# Redesigning a nanobody against a DUF4258 protein

Our target is a DUF4258 domain-containing protein from a Candidatus Woesearchaeota archaeon.

Target sequence: MKFSNIIIEDKIKEKILTKHRVEAEEIKRVLLSNPLVLRAKYERYMAIGKDEIYLTIIFESKKDITSIITAYHSSEAQIKLYKKKKF

Starting nanobody, numbered sequentially rather than by an antibody scheme: QVQLVESGGGSVQAGGSLRLSCAASGRTDSIYFVAWFRQAPGKERENVAVIRLSRGRTYYAESVKGRFTISRDNAKNTVYLQMNSLKPEDTAVYYCAATGPGARDFDDPNSYAYWGQGTQVTVSS

Structure prediction before any mutation:
Amino acid sequence: MKFSNIIIEDKIKEKILTKHRVEAEEIKRVLLSNPLVLRAKYERYMAIGKDEIYLTIIFESKKDITSIITAYHSSEAQIKLYKKKKF
Amino acid sequence: QVQLVESGGGSVQAGGSLRLSCAASGRTDSIYFVAWFRQAPGKERENVAVIRLSRGRTYYAESVKGRFTISRDNAKNTVYLQMNSLKPEDTAVYYCAATGPGARDFDDPNSYAYWGQGTQVTVSS
């Protein structure tokens, strides 16, 4: 999946940083790293990828706009899924 | 699996400094984050600082920013908390905690799989 026009609202940026200890720059790097993308229900997607460590990013994608909902450090199960599907 | 041992606690007058140490042993390659928590009498355990071990990115509670510094020595498997400009309200038992992948809410003690026994810090006025 190609990612363009990545939008992270300031309120979401602050929550993700203060609660999940994830930076906006890390989110962007993971999305540009050819992550594993899974479709959730409705317009929601999950990306799993590695920058320095593994991140899981929840986003919506509409009309070439990627809107970040949340991001956090990937669970062991999500890391295993990434490795199984990408390697 | 992972054992954490704190040291460096003690008594100090307000304005003083202490350095806490958290030595990790066992499967230390399984931990990604180390945090310091503290618990004052009658209060809930609260996050003070967090460090990401891989590149040393640090995070602090607002009440300690500019006074406390979390750091690491990966060769010694040890994390430090340098506490400067100490105040009586910093009096608490300080705990080292660690977690591997999948931690989501770093302020929540339940996000951390491993805990030390705690070290007392007492700041007198």

Every structure here, and every gain, loss or tie, is computed rather than measured.

## 1. G102→D

We begin in the binder's CDR3 loop with G102→D, and the predicted verdict is detrimental. In the starting design, our first baseline, G102 makes a backbone-to-backbone hydrogen bond with the target's S74. With aspartate there, the model cannot place the binder reliably. Glycine lets two backbones approach closely, so a side chain may simply not fit. We keep G102.

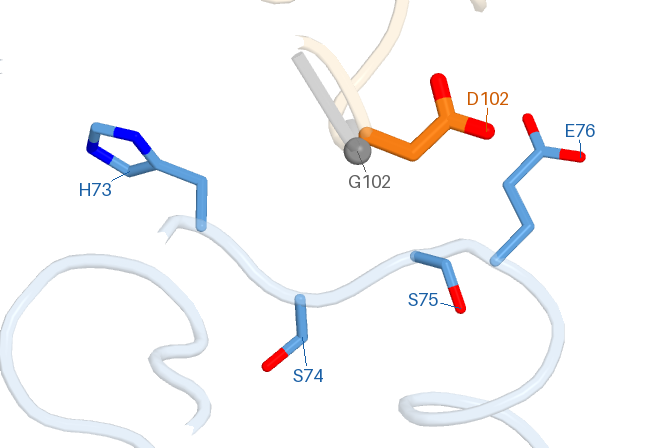
G102→D, with the old residue in gray, the new side chain in orange, and target residues H73, S74, S75 and E76 in blue. Dashes in these pictures mark polar contacts in a single prediction; the discussion ignores those that don't recur across predictions.

## 2. F33→L

Relative to the baseline, F33→L in CDR1 is predicted to bind far worse. The binder's F33 rests against the target's I53 and H73, whereas the leucine variant has no dependable binding arrangement. Leucine is still hydrophobic, which suggests that this patch needs the broad, flat face of a ring as well. F33 stays.

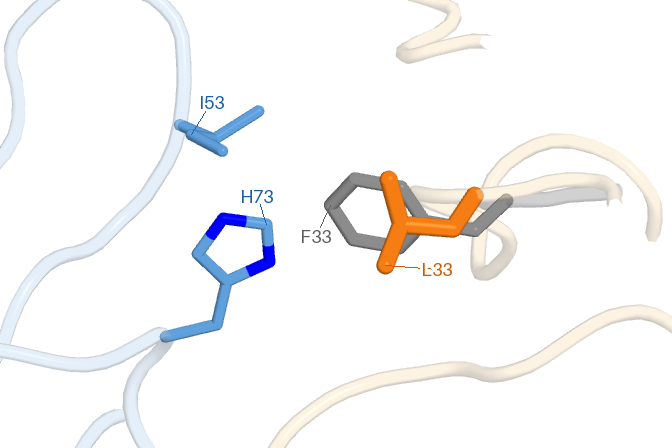
F33→L beside the target's I53 and H73.

## 3. F33→D

The modeling suggests that F33→D, versus the baseline, loosens binding to the target. Again we remove the ring that lies on the target's I53 and H73, and again no trustworthy complex emerges. A short, charged side chain is probably a poor partner for isoleucine, although the contacts do not explain why leucine fares even worse. The baseline is unchanged.

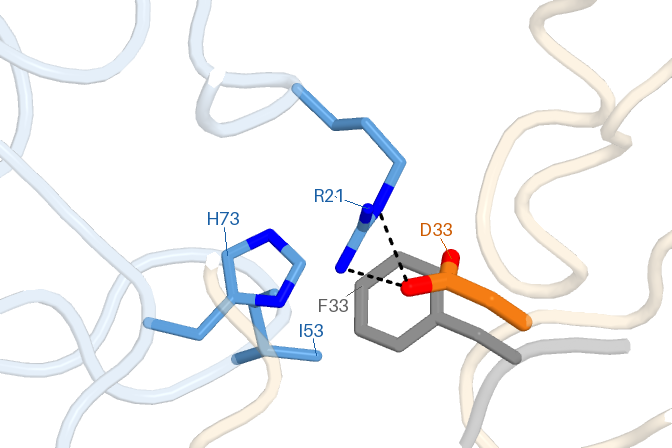
F33→D with target residues R21, I53 and H73.

## 4. R104→L

After R104→L in CDR3, predicted binding remains comparable. The binder's R104 hydrogen-bonds through its backbone to the target's H20 and leans on Y72, and leucine does both as well. We can infer that the backbone and a nonpolar stretch of side chain do the work here, while the positive charge is dispensable. With nothing gained, we retain arginine.

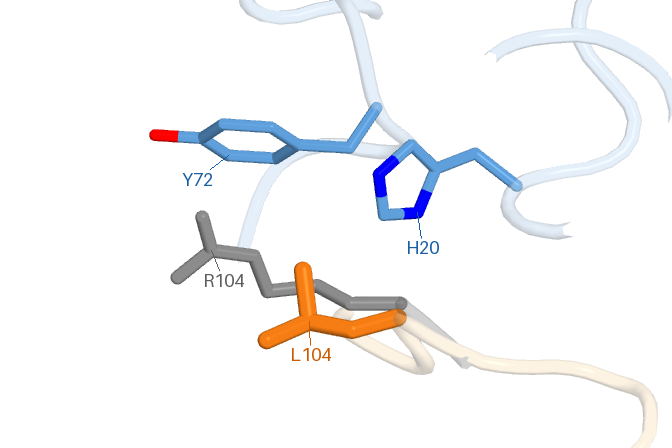
R104→L next to the target's H20 and Y72.

## 5. D105→G

One residue along we have D105→G, and the computed verdict is unfavorable. The binder's D105 sits against the target's K19; with glycine, the binder's placement becomes uncertain. Losing that side-chain contact may be the cost, or glycine may make CDR3 too flexible to hold its shape. This variant cannot separate the two, and D105 remains.

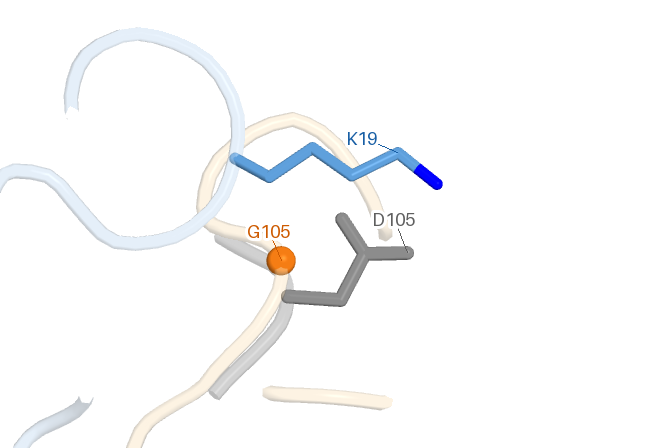
D105→G alongside the target's K19.

## 6. G102→P

Compared with the baseline, G102→P is expected to bind worse. The binder's glycine pairs its backbone with that of the target's S74, and the proline variant yields no reliable complex to inspect. Proline has no backbone NH to donate, restricts the chain's angles and adds bulk. Together with aspartate, it points to a need for glycine's small size or conformational freedom, so glycine stays.

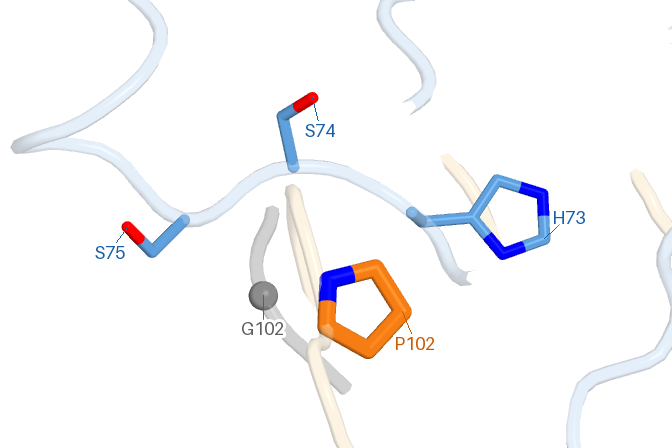
G102→P near target residues H73, S74 and S75.

## 7. F106→L

The model indicates that F106→L in CDR3 weakens binding. The binder's F106 has two jobs: its backbone hydrogen-bonds to the backbone of the target's K19, and it nestles against H20, R21 and H73. With leucine, no convincing docking is found. Aromatic rings stack well on histidine and arginine, which leucine probably cannot imitate. We set it aside.

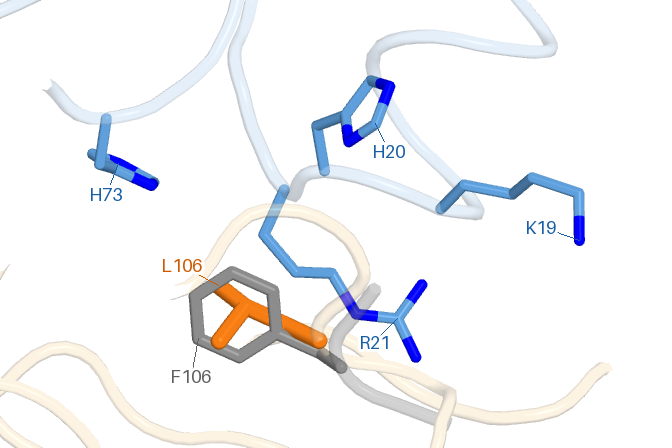
F106→L among the target's K19, H20, R21 and H73.

## 8. F106→V

With F106→V, computed binding deteriorates, and the model is unsure where the binder sits. Valine is shorter than leucine and is unlikely to span the target's H20, R21 and H73 as phenylalanine does. It still has the backbone atoms needed to bond with the target's K19, so those alone seem insufficient. We stay with F106.

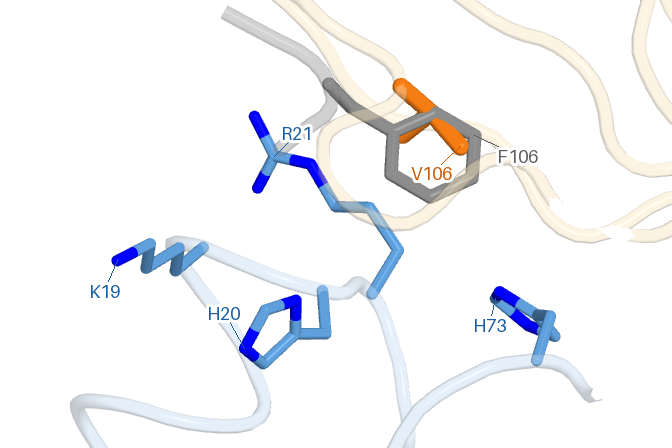
F106→V with target residues K19, H20, R21 and H73.

## 9. F106→Y

For F106→Y, the predicted verdict is detrimental. Tyrosine preserves the ring that meets the target's H20, R21 and H73, yet this variant also lacks a well-defined complex. So an aromatic ring is not enough. Perhaps the added hydroxyl finds no room, or is buried without a partner. All three replacements suggest a site closely fitted to phenylalanine, which we keep.

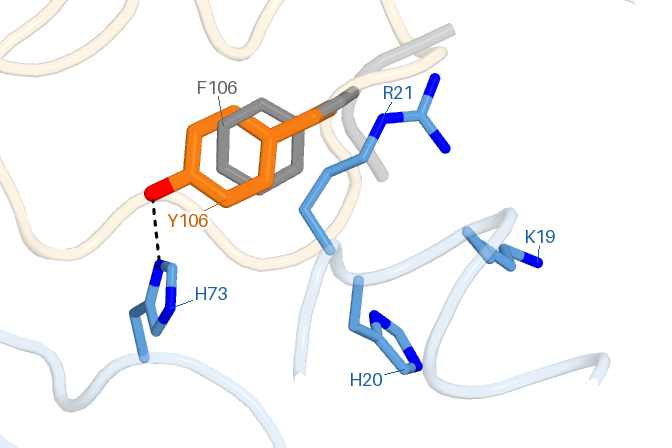
F106→Y shown with the target's K19, H20, R21 and H73.

## 10. A103→V

Relative to the baseline, A103→V in CDR3 is predicted to bind far better. Locally we see little difference, since alanine and valine both only graze the target's H73. The contact changes appear in the binder's CDR2, where R57 gains salt bridges to the target's E26 and E52, while R55 loses its salt bridge to E52.

Valine branches close to the backbone, so it may stiffen CDR3 and help seat the whole binder, but the local contacts do not explain a gain this large. This variant becomes our baseline.

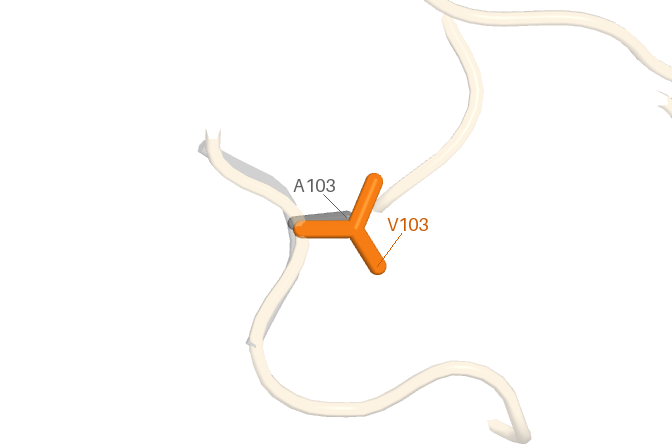
A103→V, with no target residue near enough to be drawn.

## 11. G102→V

The modeling suggests that G102→V, versus this new baseline, greatly loosens binding. The binder's glycine still bonds to the backbone of the target's S74, and replacing it again leaves no credible placement. Charged, cyclic and branched residues have now all lost here, which argues that the position needs glycine itself. We carry on with G102 and V103.

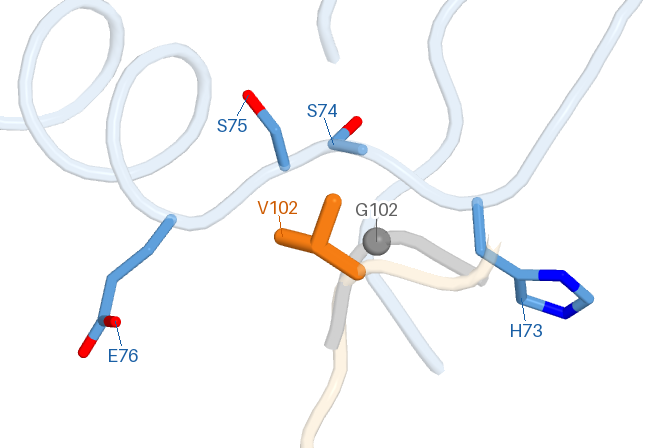
G102→V laid onto the earlier design's pose, with target residues H73, S74, S75 and E76.

## 12. R52→E

After R52→E in CDR2, predicted binding deteriorates sharply. In the baseline, the binder's R52 forms salt bridges with the target's E26 and E52, hydrogen-bonds to H73 and the backbone of R21, and lies against I53. Glutamate keeps only the I53 contact.

Nearby, the binder's S54 loses its hold on the target's E52, and R55 trades a backbone hydrogen bond to that residue for a salt bridge. The likely problem is that we put a negative charge where two target glutamates favor a positive one. R52 stays.

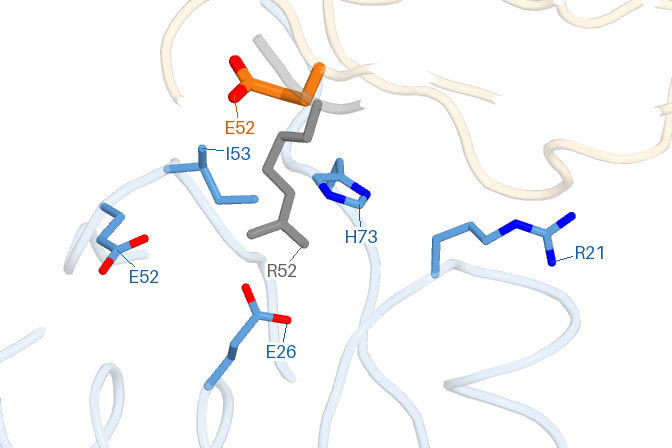
R52→E amid the target's R21, E26, E52, I53 and H73.

## 13. Y59→E

Also in CDR2 we have Y59→E, and the computed verdict is unfavorable. The binder's Y59 lies along the target's R21 and hydrogen-bonds to its backbone. Glutamate still touches R21, but it loses the hydrogen bond and brings its charge close to the target's E23. Both the missing bond and the repulsion plausibly contribute, and we keep tyrosine.

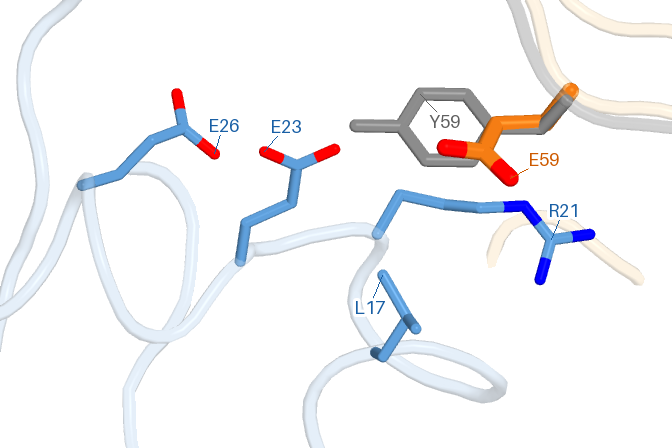
Y59→E with target residues L17, R21, E23 and E26.

## 14. R52→Y

Against the baseline, R52→Y is expected to bind far worse. Notice how much tyrosine preserves: it hydrogen-bonds to the target's H73 and R21 backbone, and it rests on I53 and H73. What disappears is the pair of salt bridges to the target's E26 and E52, along with the binder's S54 contacts and R55 backbone bond to E52.

Both substitutions at this position remove the positive charge and disturb the same neighbors, so arginine appears to organize this part of the interface. We retain it.

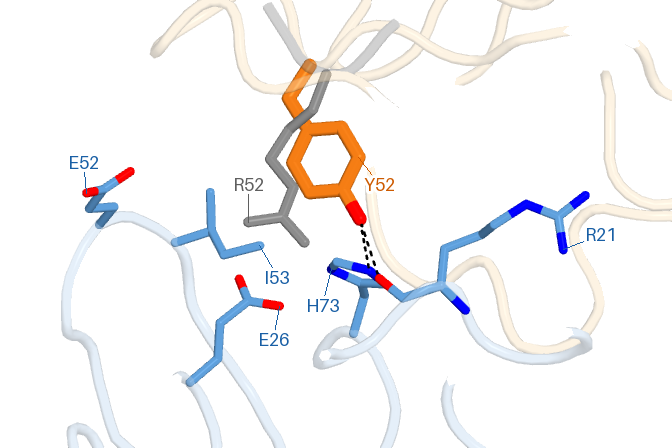
R52→Y beside the target's R21, E26, E52, I53 and H73.

## 15. T58→A

The modeled complex suggests that T58→A in CDR2 tightens binding. Neither threonine nor alanine makes a consistent contact with the target, so the contacts offer no explanation. The position lies between the binder's R57 and Y59, and an indirect effect on how they are presented is possible. A58 joins V103 in the baseline.

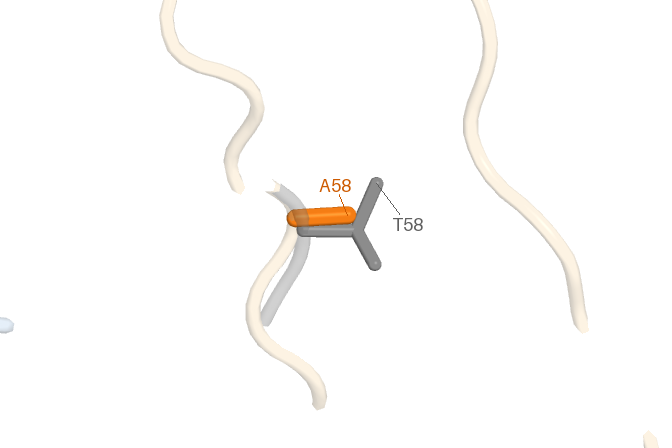
T58→A, with no target residue close enough to appear.

## 16. D107→N

After D107→N in CDR3, predicted binding improves. The binder's D107 forms a salt bridge with the target's R21; asparagine gives that up and hydrogen-bonds to the backbone of T18. Meanwhile, the binder's Y59 shifts its hydrogen bond from the target's R21 backbone to E23.

An amide can donate a hydrogen bond where a carboxylate cannot, and it is cheaper to strip of water. That may outweigh the lost salt bridge, though the Y59 shift could also contribute. We carry N107 forward.

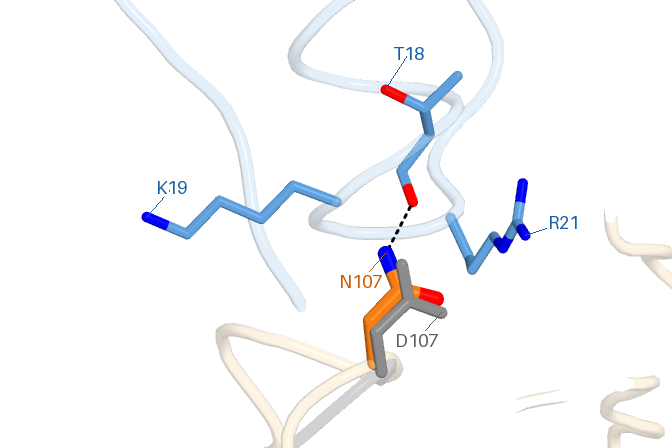
D107→N near the target's T18, K19 and R21.

## What this target wants from a binder

Our best design is A103→V/T58→A/D107→N. It is predicted to bind far better than the start, and its interface is modeled with confidence.

Final sequence: QVQLVESGGGSVQAGGSLRLSCAASGRTDSIYFVAWFRQAPGKERENVAVIRLSRGRAYYAESVKGRFTISRDNAKNTVYLQMNSLKPEDTAVYYCAATGPGVRDFNDPNSYAYWGQGTQVTVSS

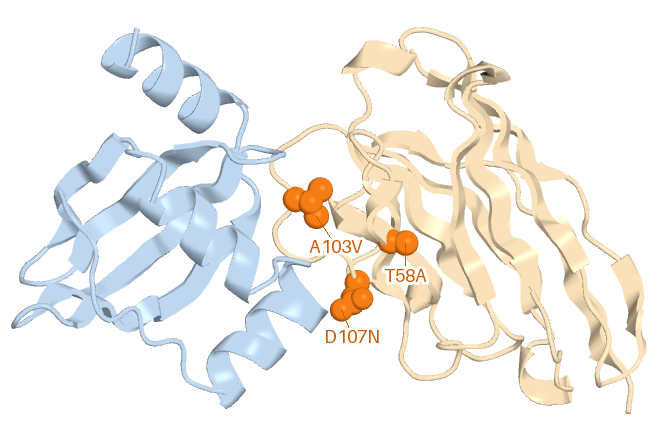
The whole final complex, with the target in pale blue, the binder in pale orange, and side chains that differ from the start as orange spheres.

First, the predictions favor positive charge in CDR2, facing the target's acidic E23, E26 and E52. In the final model, the binder's R52 bridges to E26 and E52, R57 bridges to E23 and E26, and Y59 hydrogen-bonds to E23. Of the two arginines, only R52 is tested by substitution.

Second, they favor phenylalanine at binder positions 33 and 106, one against the target's I53 and H73, the other against H20, R21 and H73.

Third, they favor a CDR3 that can bond through its backbone to the target's S74, H20 and K19. That goes with glycine at 102, valine at 103, aspartate over glycine at 105, and asparagine at 107 to reach the target's T18. Position 104 accepts arginine or leucine. Back in CDR2, alanine is preferred to threonine at 58, for reasons the contacts leave open.

Finally, the predictions argue against giving binder position 102 a side chain, replacing either phenylalanine, putting glutamate at 52 or 59, or trading away the charge at 52, even for a residue that keeps its hydrogen bonds.